# Fitting a nanobody to a bacterial MIP18 family-like protein

The site on this bacterial MIP18 family-like domain-containing protein posed a problem of mixed chemistry. Tyrosine, proline and methionine offered nonpolar surface, but glutamates and arginines lay among them, so a binder had to cover the greasy patches while accommodating charges of both signs. The binder here was a 115-residue nanobody. None of its variants was made or assayed, and all structures and effects on binding were predictions.

Target sequence: MAWTYCTINEMTTRERVYERLATVMDPELHVDIVSLGLIYRVVIKDGRIEVTMTLTTPGCPLAPVIERLITEALAPLEAKAVKLKLVWEPAWTKEMMSEEARLALGMV

Starting nanobody: QLQLVESGGGLVQAGGSMRLSCAASRNAEIYSIGWHRQAPGKQRELVAKIFPGFIRYADSVKGRFTISRDNTKNTVYLQMNSLKVEDTAVYYCAATFVGSSDTYWGQGTQVTVSS

Co-folded model of the target and the binder:
Amino acid sequence: MAWTYCTINEMTTRERVYERLATVMDPELHVDIVSLGLIYRVVIKDGRIEVTMTLTTPGCPLAPVIERLITEALAPLEAKAVKLKLVWEPAWTKEMMSEEARLALGMV
Amino acid sequence: QLQLVESGGGLVQAGGSMRLSCAASRNAEIYSIGWHRQAPGKQRELVAKIFPGFIRYADSVKGRFTISRDNTKNTVYLQMNSLKVEDTAVYYCAATFVGSSDTYWGQGTQVTVSS
């Protein structure tokens, strides 16, 4: 039983999801979507992943590209299903960026 | 709706430690949660906040304060070490939800650091 770690630490699986999501770059800003504050929630249940996220601009024509990049980024985790949910509240603001993203975009 | 209840404040000597707790009535829809503080005569300022995928700390508390979250108890903690007189303030738990533009605030807990 000690070598069976997979179901005890939901935080470890969540950390893997965030690591994979951090490889997805916003095509225009060239900063990863986690550091930009675009990821609002990750829920993991029964091998299924639901990612709730936003975009910096409503109606962004690049939304399908970003969705594909996320699906590809999460593929190595071999989830039973991945669902992306776009939401618009809270509206994204620059205050949602990590310190790294703020520095990368010249925001001080 | 969402209720945030802080506890753990009080009087402590400089160099001491204190742990604040914030119990949230809901867990599943929180986008960000953390702590702000307001010293007498000053504006309320960020202390530490958990976002999806990263944590932010104010520069003045880095290395001394640690924020953590226990999802099984819907509780966020602020461990404050190496306390200074400058840390004296009312500390507020604050949260935002997915689906809302509002920030929700607790009632605040007083932390007083004496020299």

Residues were numbered sequentially along each chain, without an antibody numbering scheme. In the starting model, Y31 of the binder's CDR1 loop rested on target Y40 and M96. In CDR2, P52 lay against target Y18, I39 and Y40, F54 covered target M97 and S98, and R56 hydrogen-bonded to the backbone of target E95. In CDR3, V98 met target Y40, and G99 formed a backbone-to-backbone hydrogen bond with target E89. A script chose the mutations, and each variant was built from the running best and compared with it.

## CDR1 and its surroundings

The mutation I to E at position 30 was predicted to impair binding severely. Binder I30 had no stable contact with the target, and the variant could not be placed reliably, so contacts did not explain the loss. The isoleucine may have supported the loop in a way that a charged side chain could not.

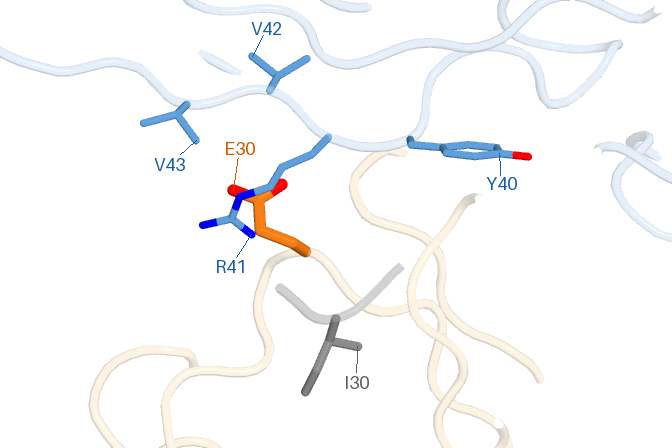
I to E at position 30, overlaid on the earlier pose near target Y40, R41, V42 and V43, with the old side chain gray, the new one orange and target residues blue. In every panel, a dashed line is a polar contact in that particular model; the text follows the consensus of the predictions, so the two can differ.

With Y to W at position 31, predicted affinity decreased. The tyrosine had rested against target Y40 and M96, whereas the tryptophan variant gave no trustworthy pose. One possible reason was that the larger indole ring fitted that space poorly.

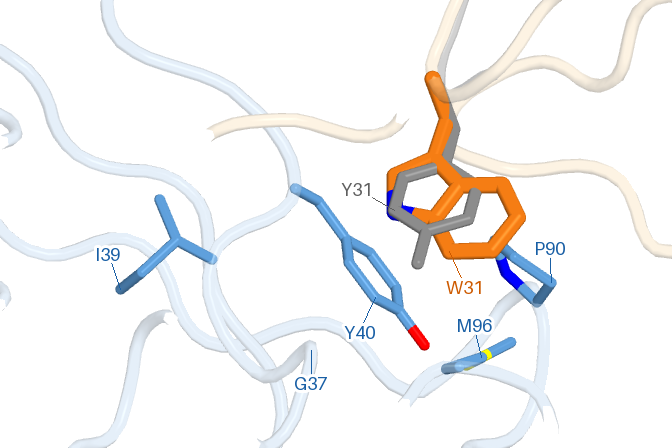
Y to W at position 31, beside target Y40, P90 and M96.

Changing N to E at position 27 scored below the running best. This CDR1 asparagine had made no lasting contact, and the variant's placement was uncertain, leaving the cause unclear. The starting design was retained.

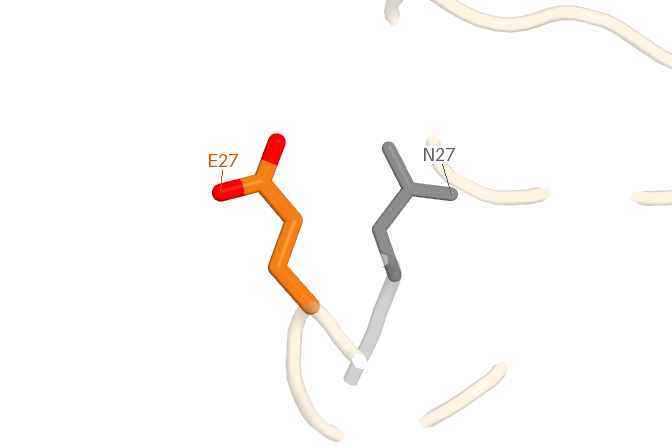
N to E at position 27, with no target residue near enough to draw.

A variant combining E to R at position 29, Y to I at position 31, F to E at position 97 and S to H at position 101 was computed to be unfavorable. Binder E29 had grazed target R41, while binder F97 and S101 in CDR3 had only brushed the area around target P90. No reliable pose emerged. Placing an arginine near target R41 might have caused repulsion, but that could not be separated from the other mutations, and all were dropped.

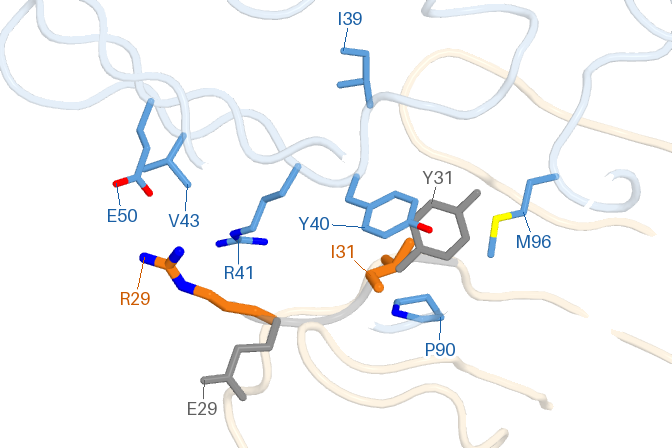
Y to I at position 31 and E to R at position 29, overlaid on the earlier pose near target Y40, R41, P90 and M96.

## CDR2 at target Y18 and CDR3 at the target strands

The mutation G to A at position 53 brought a predicted gain and was carried forward. The CDR2 glycine had scarcely reached target Y18 and V34, whereas alanine settled against Y18. Elsewhere, binder P52 lost its packing with target Y18 and I39, and binder V98 loosened from target Y40. The added methyl group may have outweighed those losses by covering aromatic surface or by making the loop less flexible.

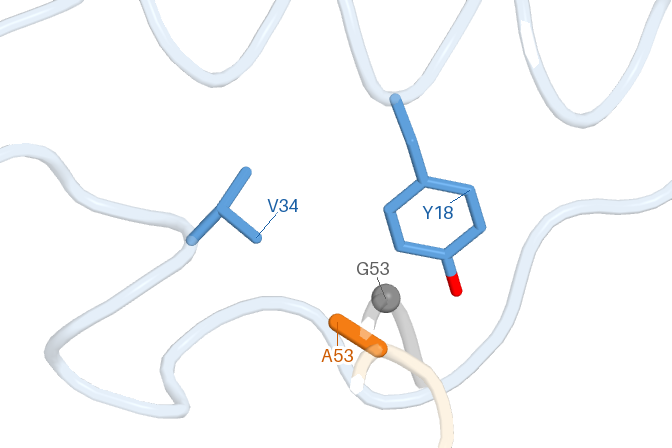
G to A at position 53, beside target Y18 and V34.

Pairing V to I at position 98 with G to I at position 99 produced a large predicted loss. Binder V98 had sat loosely among target Y40, T52, V87, E89 and P90, and binder G99 had held the backbone hydrogen bond to target E89. The variant could not be positioned with confidence. Glycine lets backbones approach closely and adopt unusual angles, so a branched side chain at position 99 plausibly disrupted that pairing.

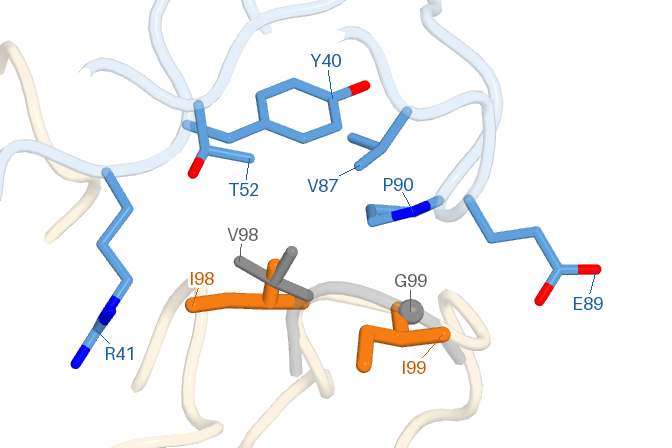
V to I at position 98 and G to I at position 99, overlaid on the earlier pose near target Y40, V87, E89 and P90.

When V to I at position 98 came with S to E at position 100, predicted affinity increased, and this variant became the running best. Isoleucine, one carbon larger than valine, packed against target Y40, R41 and V87. Binder E100 only skimmed target E89 and P90, as the serine had. The contacts pointed to better filling at position 98, although neither mutation was tried alone. The result also strengthened the suspicion that replacing binder G99 had caused the preceding loss.

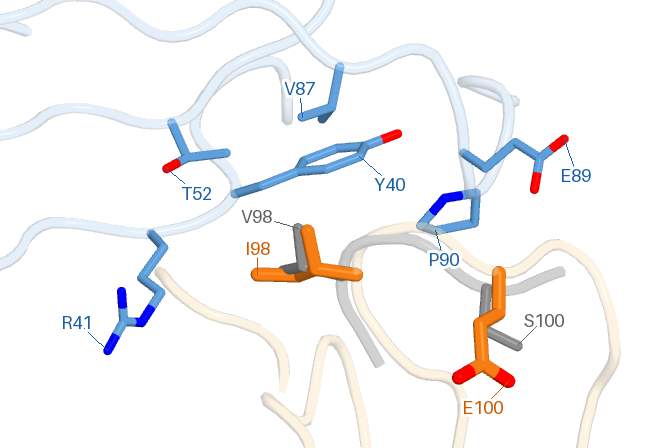
V to I at position 98 and S to E at position 100, with target Y40, R41, V87, E89 and P90.

## The patch around target Y40, P90 and M96

The mutation Y to L at position 31 was predicted to improve binding and was kept. In the running best, the tyrosine had touched target Y40, P90 and M96. Leucine held on to Y40 and P90 but released M96, while binder F51 gained packing against that methionine and binder R56 formed a salt bridge with target E99. A smaller nonpolar residue in CDR1 may therefore have let CDR2 sit more snugly.

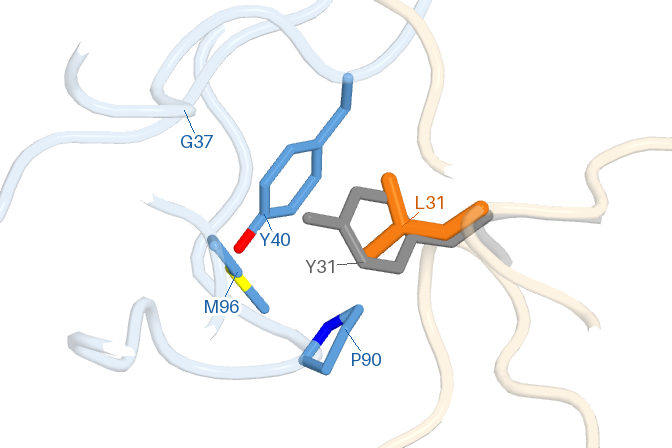
Y to L at position 31, among target G37, Y40, P90 and M96.

A variant with F to Y at position 51 and T to S at position 96 scored far below the running best. Binder F51 had lain against target E95 and M96, whereas binder T96, in CDR3, had no consistent target contact. Without a dependable pose, the contacts could not show whether the cost came from the added hydroxyl, the lost methyl group or their combination.

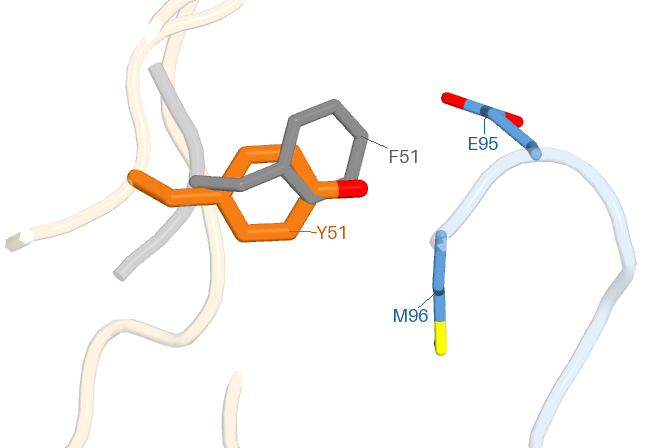
F to Y at position 51, overlaid on the earlier pose beside target E95 and M96.

Changing L to V at position 31 left predicted affinity about the same. Valine still reached target Y40 and P90. Binder T96 gained contact with target P90 and binder S101 with target E89, but the salt bridge from binder R56 to target E99 disappeared. These shifts may have offset one another, and leucine stayed.

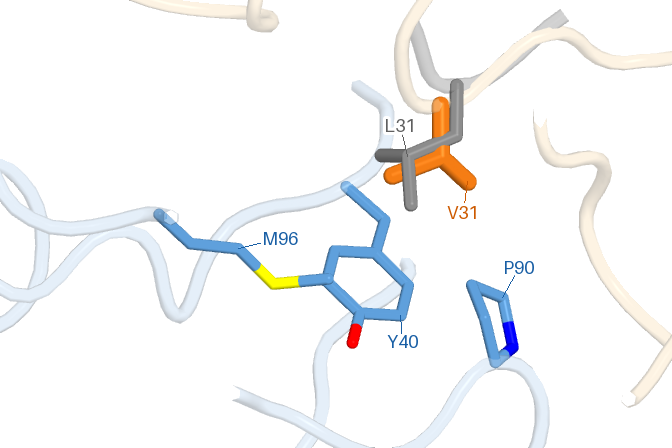
L to V at position 31, beside target Y40, P90 and M96.

## CDR2 and the target segment from E95 to R102

Together, E to W at position 29, P to L at position 52, R to I at position 56 and I to F at position 98 were computed to be strongly unfavorable. All the replaced residues had been engaged in the running best. Binder E29 had a salt bridge with target R41, and binder P52 and I98 both touched target Y40. Binder R56 had hydrogen-bonded to the backbone of target E95 and M97 and paired with target E99, despite lying against the like-charged target R102. Isoleucine could supply none of that polar bonding, but the variant had no credible pose, and no single mutation could be blamed.

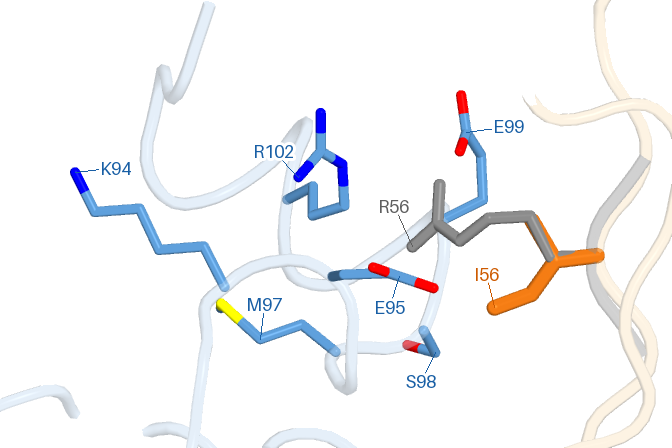
R to I at position 56, overlaid on the earlier pose near target E95, M97, E99 and R102.

On its own, P to G at position 52 caused a steep decrease in predicted affinity. The proline had leaned on target Y40 while its backbone hydrogen-bonded to target R14, and the glycine variant's binding geometry was unresolved. Since proline restricts the backbone and glycine frees it, the mutation may have cost CDR2 its shape as well as some packing.

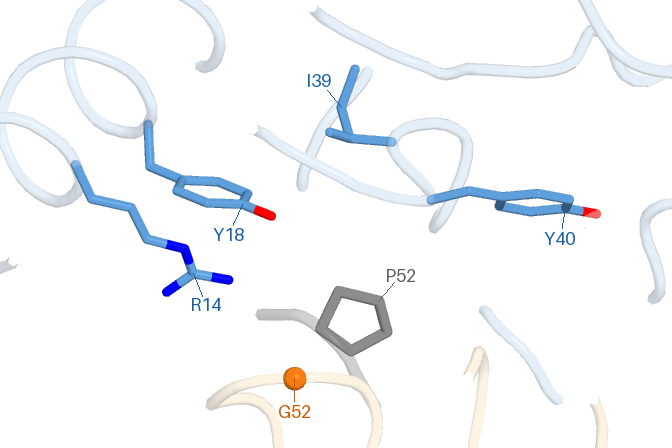
P to G at position 52, overlaid on the earlier pose near target R14, Y18, I39 and Y40.

The combination of F to Y at position 54 and E to Q at position 100 scored about level with the running best and was not adopted. The phenylalanine had covered target M96, M97 and S98. Tyrosine hydrogen-bonded to the backbone of those residues and still packed against M97 and S98, while binder Q100 remained at the fringe of target E89 and P90. The new hydrogen bonds may only have repaid the cost of taking polar groups out of water.

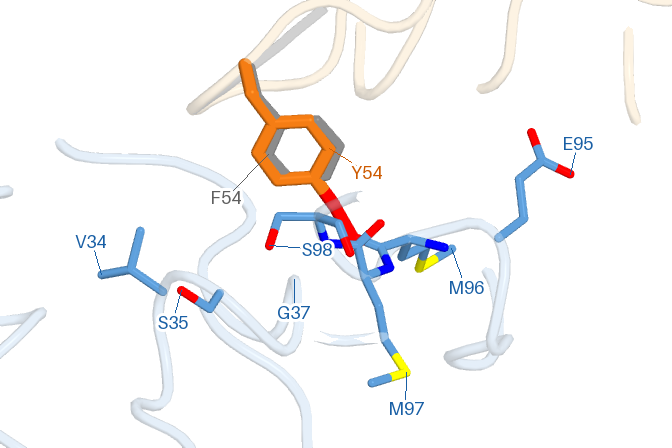
F to Y at position 54, beside target E95, M96, M97 and S98.

A variant carrying S to A at position 32, F to Y at position 51, F to A at position 54 and F to L at position 97 yielded a predicted gain and became the running best. Binder Y51 kept the packing against target E95 and M96, while binder A54 gave up most of the former ring's contact. Binder A32 had no persistent target contact, and binder L97 only grazed target P90. Elsewhere, the backbone of binder A28 gained a hydrogen bond to target R41, while binder P52 and A53 lost their packing with target Y40 and Y18, respectively.

These contacts did not clearly explain the gain, and no mutation could be credited alone. Tyrosine at position 51 had now appeared in both a losing and a winning variant, so its effect either depended on context or was outweighed by the accompanying mutations.

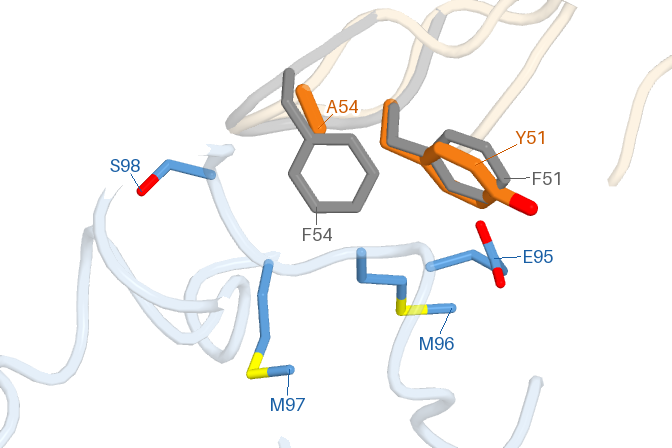
F to A at position 54 and F to Y at position 51, with the old binder overlaid on the new pose near target E95, M96, M97 and S98.

## CDR1 at target Y40 and R41

The mutation L to Y at position 31 was predicted to impair binding greatly, so leucine was retained. The restored tyrosine touched target Y40 and P90 and again reached target M96, yet the added contact brought no advantage. This agreed with the earlier results for tryptophan, leucine and valine, and suggested that a compact aliphatic side chain suited the position better than an aromatic ring.

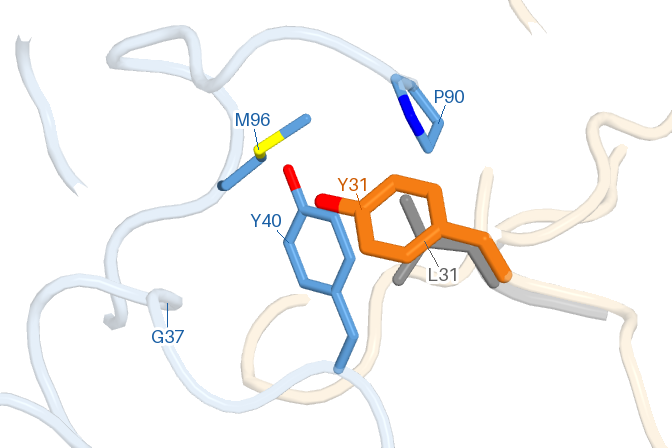
L to Y at position 31, among target G37, Y40, P90 and M96.

Changing A to S at position 28 was computed to be roughly neutral, and alanine stayed. Both residues hydrogen-bonded to target R41 through their backbone, which probably explained why a side-chain hydroxyl made so little difference.

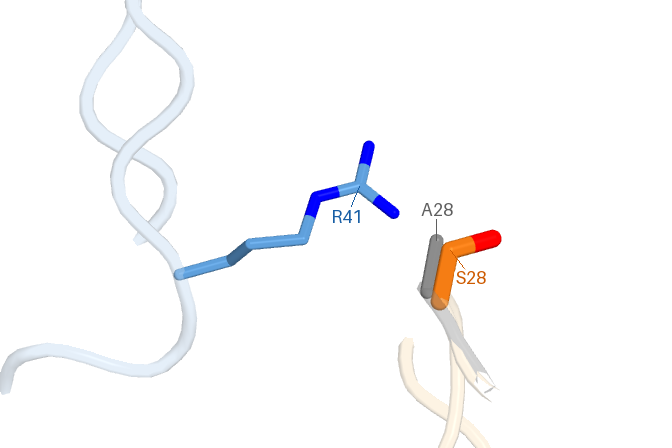
A to S at position 28, beside target R41.

## The whole interface

The overall best was the variant that introduced binder A32, Y51, A54 and L97 on top of the earlier A53, I98, E100 and L31. It scored far above the starting design in predicted binding, and its interface was modelled with confidence.

Final nanobody: QLQLVESGGGLVQAGGSMRLSCAASRNAEILAIGWHRQAPGKQRELVAKIYPAAIRYADSVKGRFTISRDNTKNTVYLQMNSLKVEDTAVYYCAATLIGESDTYWGQGTQVTVSS

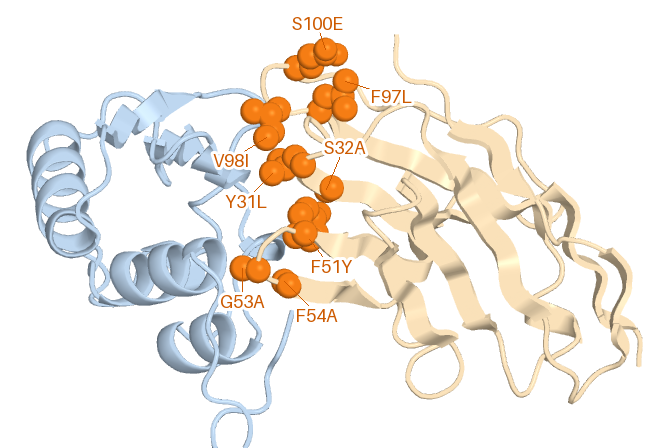
The final complex, with the target pale blue, the binder pale orange and side chains that differ from the start shown as orange spheres.

The predictions favored aliphatic side chains around target Y40: leucine or valine at binder position 31, also touching target P90, and isoleucine at position 98, also touching target R41. The best models placed an aromatic ring at position 51 against target E95 and M96, and an arginine at position 56, which in the final design formed salt bridges with target E95 and E99. Backbone hydrogen bonds from binder A28 to target R41 and from binder G99 to target E89 completed the interface. Alanine was preferred over glycine at position 53, and the final combination needed no ring at position 54.

The predictions argued against large aromatics at binder position 31, glutamate at positions 27 and 30, and glycine in place of P52. With less certainty, because those mutations came in combinations, they also disfavored adding bulk at position 99 and removing the arginine at position 56.